Q: The target is the small subunit of nitrite reductase (NAD(P)H): MTATTPAGTLVAVCSYDDLAPDLGVAALVDGEQIAVFLLADGSLWAVQNLCPFSGAHVISRGITGTRGDTPTIASPVYKQVFSLVSGECMATMDKGPLPGRSPNLATYPVTLDNGQVNICVPDRT

The starting binder is a nanobody of 121 residues: EVQLVESGGGLVQPGGSLRLSCAASGRTDDIYFMGWFRQAPGKGRELVASINYLLDRTYYPDSVEGRFTISRDNAKRMVYLQMNSLRAEDTAVYYCAARVKGYYVPGQMYWGQGTQVTVSS

Folding the sequences together gives this model.
């Protein structure tokens, strides 16, 4: 057995059966919208649903892809490309993020247990 | 732990066929995803076929659809890749891979050592 338990609190977001490959699902977790993706290689990824360039909760409706070995998600509005691994914005499409926002997406570790998809959120105070 | 061992690679002429095999051992009851990936020199690994047990689905990218078929023998803990109508661009190292249920799902992929497939006149 290999994996360590992630730091933080596991929060159930959906059943695995709710997912389809290369389609995103939006979930509401503690007031925040989270985009969850299942990819064709069986991997699961979770990032914020808010696009920092458009200001809309649309990342779950984006188009998945790859750059090298890195899985990516493209925002549907202005086509910015983000790493699903780190949340890093990899292509800005000559736009800046809206004032006060990082160009990058928040990411959340994902677990799969007994058909239940969970994300790990940082411990709250 | 899961261990994966591939076999069946080799040299084949364009238009030919090969069948790759993957034997799984260890904690095979926890496997929910089995796939074949390939990697040509200077390129990243590309998924070419998969079975997702939780969704009861197979997947093929457009580049191999209609030419490659993945199948499984649960009793023998084997997964196969039938490759037909092979082309020069199919030349690559082919890897069997598995995902198991558990903690960090994206980071829990088990890989075989790979088997070379060369399509050449």
């Amino acid at each position: 057995m290999t994996a360590t338990t992630p730091a933080g609190t596991l929060v159930a977001v959906c059943s695995y059966d709710d997912l389809a490959p290369d389609l995103g699902v939006a979930a509401l977790v503690d007031g925040e919208q989270i985009a969850v993706f299942l990819l064709a290689d069986g991997s699961l990824w979770a990032v914020q649903n808010l696009c920092p360039f458009s200001g809309a909760h649309v990342i779950s409706r984006g188009i998945t892809g790859t750059r090298g070995d890195t899985p990516t998600i493209a925002s549907p509005v202005y086509k910015q490309v983000f790493s699903l691994v780190s949340g890093e914005c990899m292509a800005t499409m000559d736009k800046g993020p809206l004032p006060g926002r990082s160009p990058n997406l928040a990411t959340y570790p994902v677990t799969l247990d007994n058909g239940q998809v969970n994300i790990c959120v940082p411990d709250r105070t | 732990e899961v261990q994966l061992v591939e076999s069946g690679g080799g040299l084949v002429q364009p238009g030919g066929s090969l069948r790759l095999s993957c034997a799984a051992s260890g904690r095979t009851d926890d496997i929910y995803f089995m796939g074949w990936f390939r990697q040509a020199p200077g390129k990243g690994r590309e998924l070419v076929a998969s079975i997702n047990y939780l969704l009861d689905r197979t997947y093929y990218p457009d580049s191999v659809e209609g030419r490659f078929t993945i199948s499984r023998d649960n009793a023998k803990r084997m997964v196969y890749l039938q490759m037909n109508s092979l082309r020069a661009e199919d030349t690559a190292v082919y890897y069997c891979a598995a995902r198991v249920k558990g903690y960090y799902v994206p980071g829990q992929m088990y890989w075989g050592q790979g088997t070379q497939v060369t399509v050449s006149s």

Where does it sit on the target?

A: Every structure here is modelled, and each effect on binding is a computed judgment of that interface, not a measurement. Numbering runs sequentially along each chain, with no antibody scheme.

The site has three parts. Binder Y32 in CDR1 and N52, L54 and L55 in CDR2 surround the target's helical Y16. Binder F33, Y59, R99 and the framework's F37 and L47 meet the target loop A40–G42. CDR3 lies along a target strand, with backbone hydrogen bonds from binder G102 to target L112 and from binder V105 to target V110. Each round is compared with the reference, the best design so far.

Q: Is the S50F variant, S50→F, a stronger or weaker binder than the starting reference?

A: Far weaker, by prediction. Binder S50 in CDR2 only grazes target A40, and with phenylalanine no reliable pose emerges. There is probably too little room for a ring.

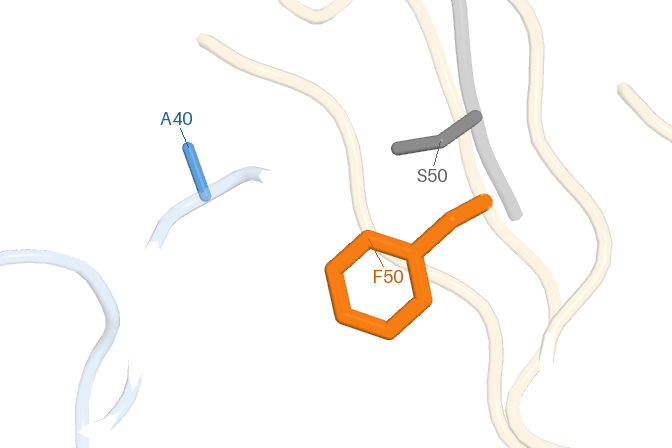
S50→F beside target A40, with the old side chain gray, the new one orange and target residues blue. These views use one predicted model apiece and draw its polar contacts as dashes; the text follows the consensus of the predictions, so the two can differ.

Q: Should K101→L be carried forward?

A: Yes; it is predicted to boost binding, and it becomes the reference. Lysine at this CDR3 position hardly reaches target L112, whereas leucine rests against it. That hydrophobic contact plausibly explains the gain.

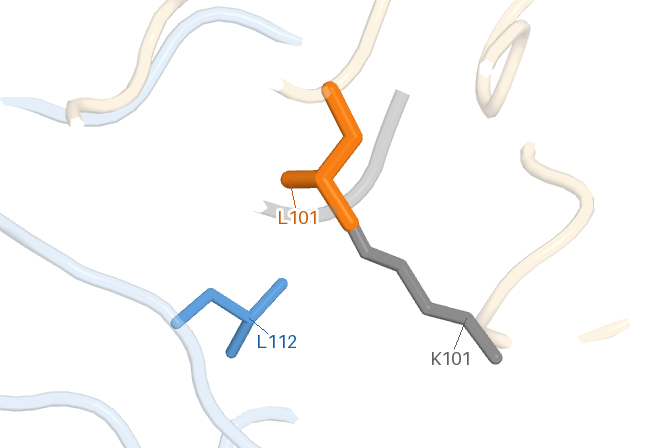
K101→L with target L112.

Q: How would you classify Y104→H: enhancing, neutral or detrimental?

A: Detrimental to predicted affinity. The CDR3 tyrosine lies against target P6, P109 and T111, while histidine only brushes V110 and T111. The pose shifts, and although binder Y32 gains contacts, binder V105 loses its backbone bond to target V110. The smaller, more polar ring seems a poorer match for the prolines.

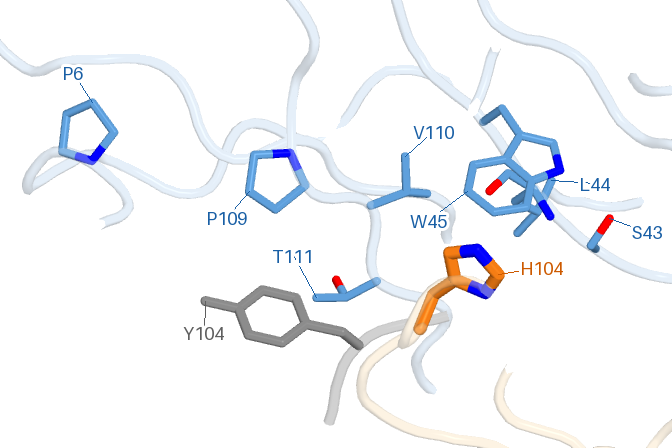
Y104→H with target residues including P6, P109, V110 and T111.

Q: Does R99→K + P106→N leave binding better or worse?

A: Far worse in the model, with no dependable pose. In the reference CDR3, R99 forms a salt bridge and a hydrogen bond with target D41, and P106 rests on target S43 and W45. Lysine keeps the charge but may not reproduce arginine's bonding geometry, though this round cannot separate the swaps.

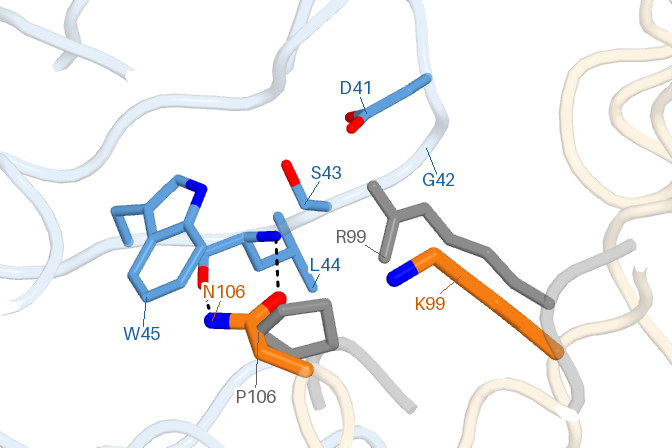
R99→K + P106→N with target D41 through W45.

Q: Does P106→Y make a stronger or weaker binder?

A: A much weaker one is predicted. Tyrosine trades proline's contacts with target S43 and W45 for P109, V110 and T111. Binder Y103 loses target T111, and binder V105 loses its backbone bond to target V110, so disturbed strand pairing may be the cost.

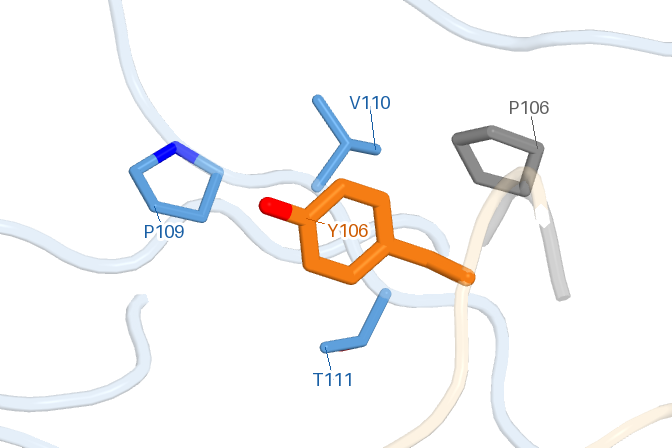
P106→Y with target P109, V110 and T111, the old binder laid onto the new pose.

Q: Should Y104→F + P106→N be adopted?

A: No; the pair is expected to undermine binding. Phenylalanine keeps tyrosine's contacts, and asparagine stays on target W45 while hydrogen-bonding to the L44 backbone. Position 106 no longer touches target S43, and binder Y103 loses target T111. These modest changes don't clearly explain the drop or single out either swap.

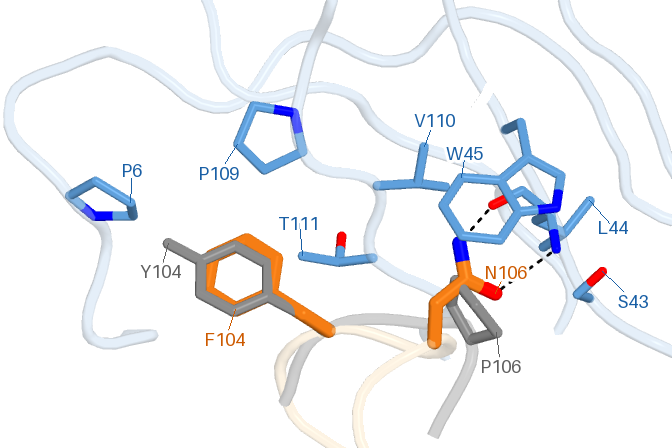
Y104→F + P106→N with target residues including P6, L44, W45 and P109.

Q: Is Y32→I + R99→F enhancing, neutral or detrimental?

A: Strongly detrimental as computed, and the binder has no convincing placement. The swaps remove both the hydroxyl that can bond to the backbone of target G42 and the charge that pairs with target D41. Either loss could matter.

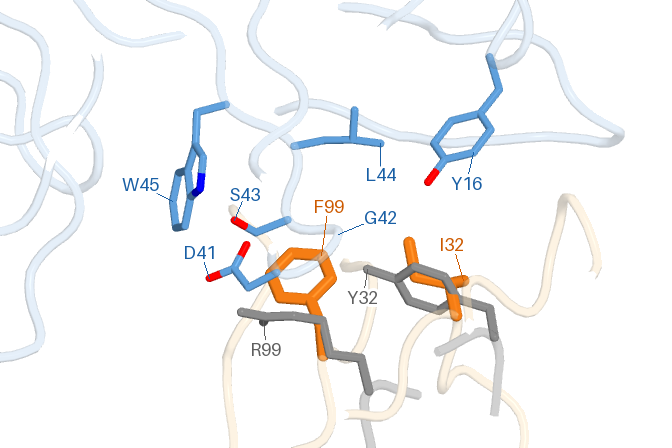
Y32→I + R99→F with target Y16 and D41 through W45.

Q: Tell me whether F33→Q leaves binding better or worse.

A: Far worse, the prediction says. Binder F33 in CDR1 lies against target D41 and G42, and glutamine yields no trustworthy pose. Glycine leaves the loop's backbone exposed, which a flat ring probably covers better than a flexible polar chain.

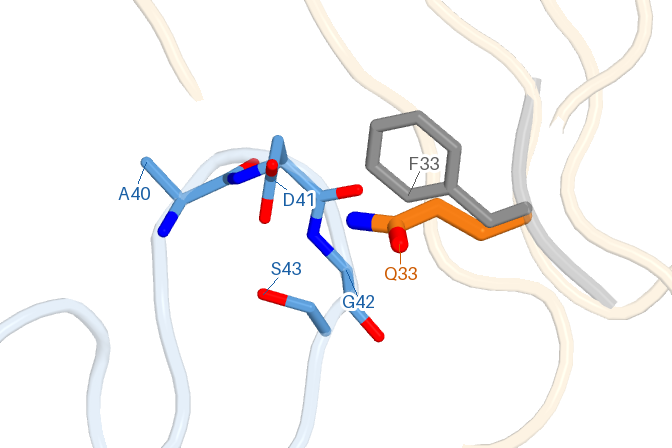
F33→Q with target A40 through S43, the variant laid onto the earlier design's pose.

Q: Is the L101→E variant stronger or weaker than the reference?

A: Stronger in the model, so it takes over as the reference. Glutamate still leans on target L112 and adds hydrogen bonds to the backbone of N114 and G115. Its carbon stem apparently stands in for leucine while its carboxylate reaches the loop's amides. Binder Y32 also gains contact with target Y16 and L112, and binder L55 with target P21.

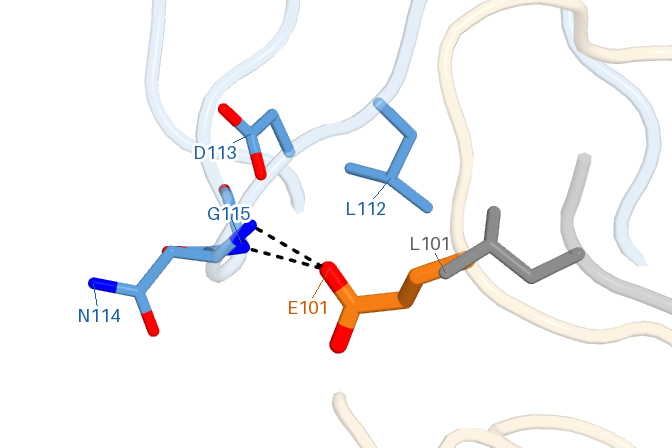
L101→E with target L112 through G115.

Q: Should N52→D go into the design?

A: No; predicted binding falls sharply, and no pose is reliable. Binder N52 touches target Y16 and hydrogen-bonds to it. Aspartate has nearly the same shape, so the likely trouble is its negative charge or the loss of the amide's hydrogen-bond donor.

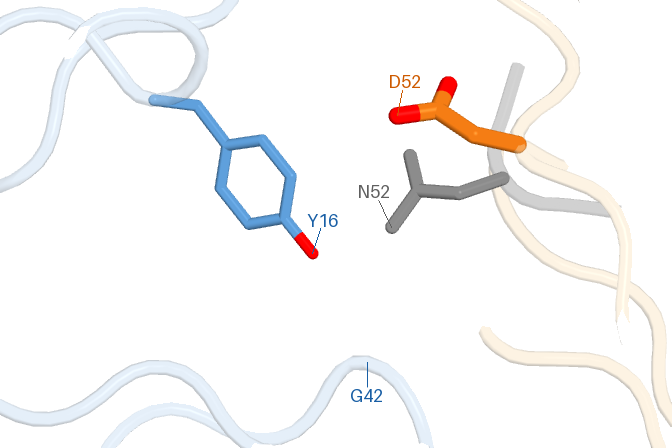
N52→D with target Y16 and G42.

Q: How does P106→F classify?

A: Neutral for predicted affinity, so proline stays. Phenylalanine leaves target W45 for T5, P6, L10 and P109 through T111, while binder L55 loses target D17. Broader contact brings no gain. Unlike tyrosine earlier, it spares the bond from binder V105 to target V110, which may explain the gentler result, although the reference has also changed.

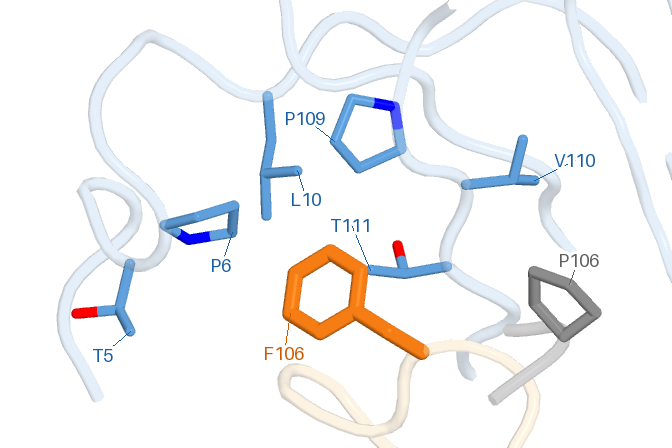
P106→F with target T5, P6, L10 and P109 through T111, the old binder laid onto the new pose.

Q: Is binding better or worse with L54→G?

A: Worse, as modelled. Binder L54 spans target Y16 and L112, whereas glycine makes no lasting contact. Neighbouring L55 also loses target Y16 and P21. A new hydrogen bond from binder R57 to the backbone of target L19 apparently cannot replace that hydrophobic cover.

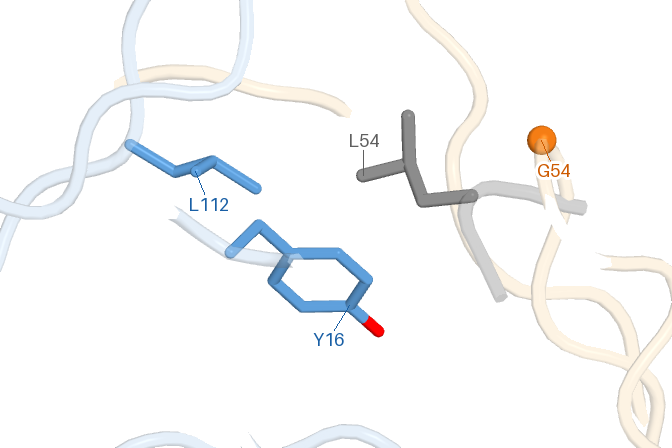
L54→G with target Y16 and L112.

Q: Does Y32→I alone strengthen or weaken binding?

A: It weakens predicted binding. Tyrosine sits against target Y16 and L112 and bonds to the G42 backbone; isoleucine, shorter and without a hydroxyl, merely skims L112. Binder L55 also loses target D17 and P21. The drop is smaller than with Y32→I + R99→F, suggesting that replacing arginine did harm of its own, albeit on an earlier reference.

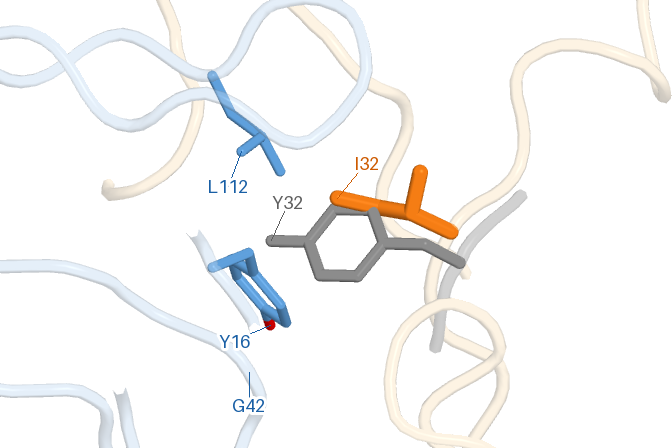
Y32→I with target Y16, G42 and L112.

Q: Should M34→V + P106→N be carried forward?

A: Yes; the pair improves computed binding and gives the new reference. Neither residue at CDR1 position 34 has a consistent target contact. Asparagine keeps proline's contact with target W45, adds P109 and V110, and hydrogen-bonds to the backbones of L44, Y108 and V110. Binder Y104 gains a backbone bond to target V110, and binder V105 settles against that strand.

This network is a tempting explanation, but P106→N also appears in two losing pairs and never alone. V34 might help from within the fold, so the credit belongs to the pair.

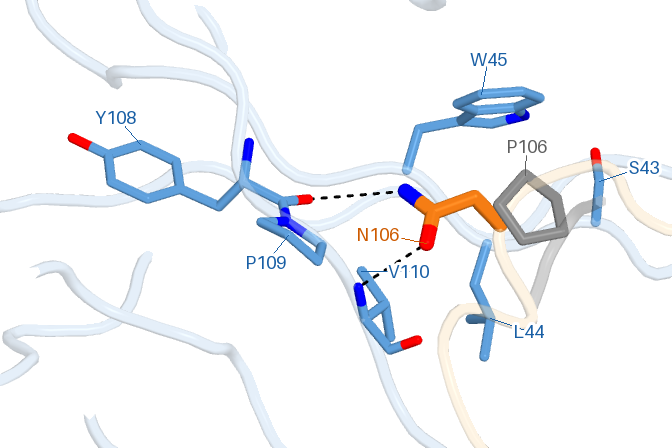
P106→N with target S43 through W45 and Y108 through V110.

Q: Would you call R57→K enhancing, neutral or detrimental?

A: Neutral by prediction, and the reference keeps arginine. Binder R57 in CDR2 just brushes target P21, and lysine has no stable contact, so there seems little to lose.

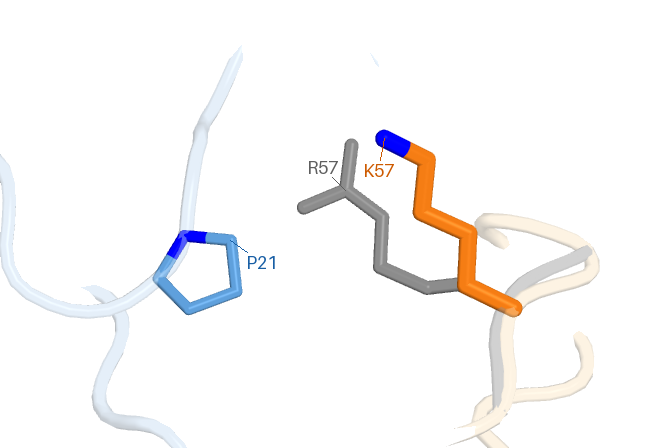
R57→K with target P21.

Q: Tell me whether R57→K + Y103→E binds better or worse.

A: Worse, according to the model. Binder Y103 in CDR3 lies across target T5, L10 and T111, while glutamate only grazes V110 and T111. Binder E101 also loses its packing against target N114. Lysine again makes no lasting contact and is neutral alone, which points to Y103→E.

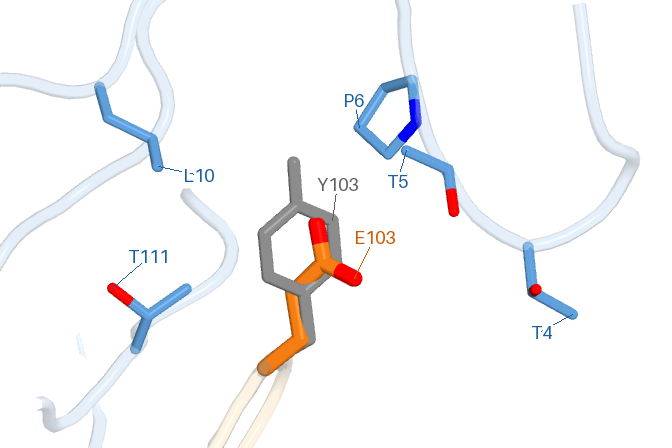
Y103→E with target T4, T5, P6, L10 and T111.

Q: Is Y103→E by itself stronger or weaker than the reference?

A: It is predicted to be weaker too. Glutamate holds target T111 but gives up T5 and L10. Binder L54 loses target L112 and G115, and binder E101 no longer nestles against target N114. This uncharged patch seems to prefer a broad ring to a carboxylate.

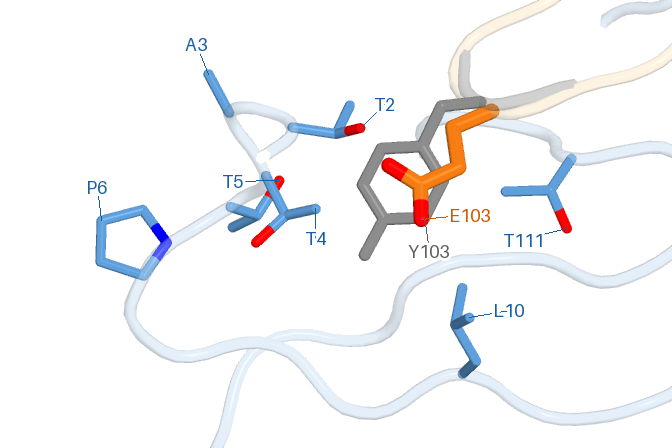
Y103→E with target T2 through P6, L10 and T111.

Q: Should E101→L go in?

A: No; it is expected to undermine binding badly. Leucine keeps target L112, but its side chain cannot hydrogen-bond to N114 and G115. Binder Y32 loses its bond to target G42, and binder L54 and L55 lose contacts, despite gains at binder Y59, Y104 and V105. The reversal supports the idea that glutamate's polar tip anchors this edge.

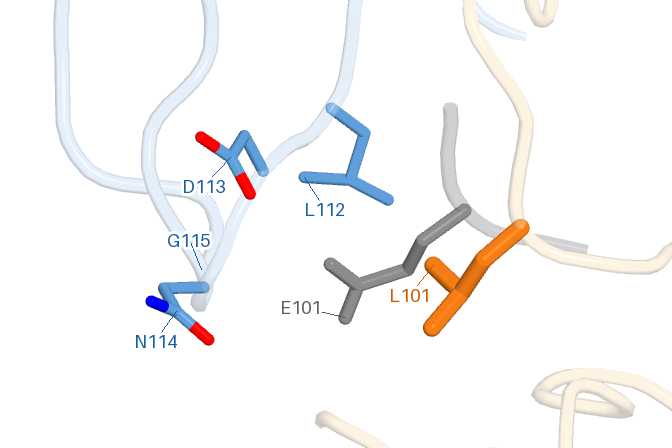
E101→L with target L112 through G115.

Q: Which design comes out best overall?

A: The one carrying M34→V + K101→E + P106→N. Its modelled interface is confident, and it is predicted to bind far better than the start: EVQLVESGGGLVQPGGSLRLSCAASGRTDDIYFVGWFRQAPGKGRELVASINYLLDRTYYPDSVEGRFTISRDNAKRMVYLQMNSLRAEDTAVYYCAARVEGYYVNGQMYWGQGTQVTVSS

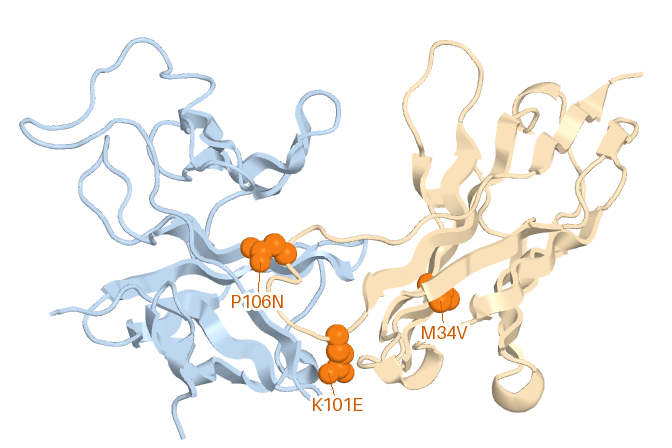
The final complex, target pale blue and binder pale orange, with the changed side chains V34, E101 and N106 as orange spheres.

Q: What does this target want from a binder?

A: The predictions favor hydrogen bonds to its exposed backbone, flanked by hydrophobic contact. Around target Y16, they favor binder Y32, a neutral amide at 52 and leucine at 54. At the target's D41 loop, they favor the ring of binder F33 and, judging from paired swaps, arginine at 99.

Along the target's V110–L112 strand, they favor backbone pairing through binder G102, Y104 and V105, with tyrosine rings at 103 and 104. Glutamate does best of the residues tried at 101, and asparagine at 106 is favored together with valine at 34. Position 57 accepts arginine or lysine.

The predictions argue against a bulky ring at binder position 50, negative charge at 52 or 103, smaller side chains at 32, 33, 54 or 104, and swaps such as P106→Y that break the backbone bond to target V110.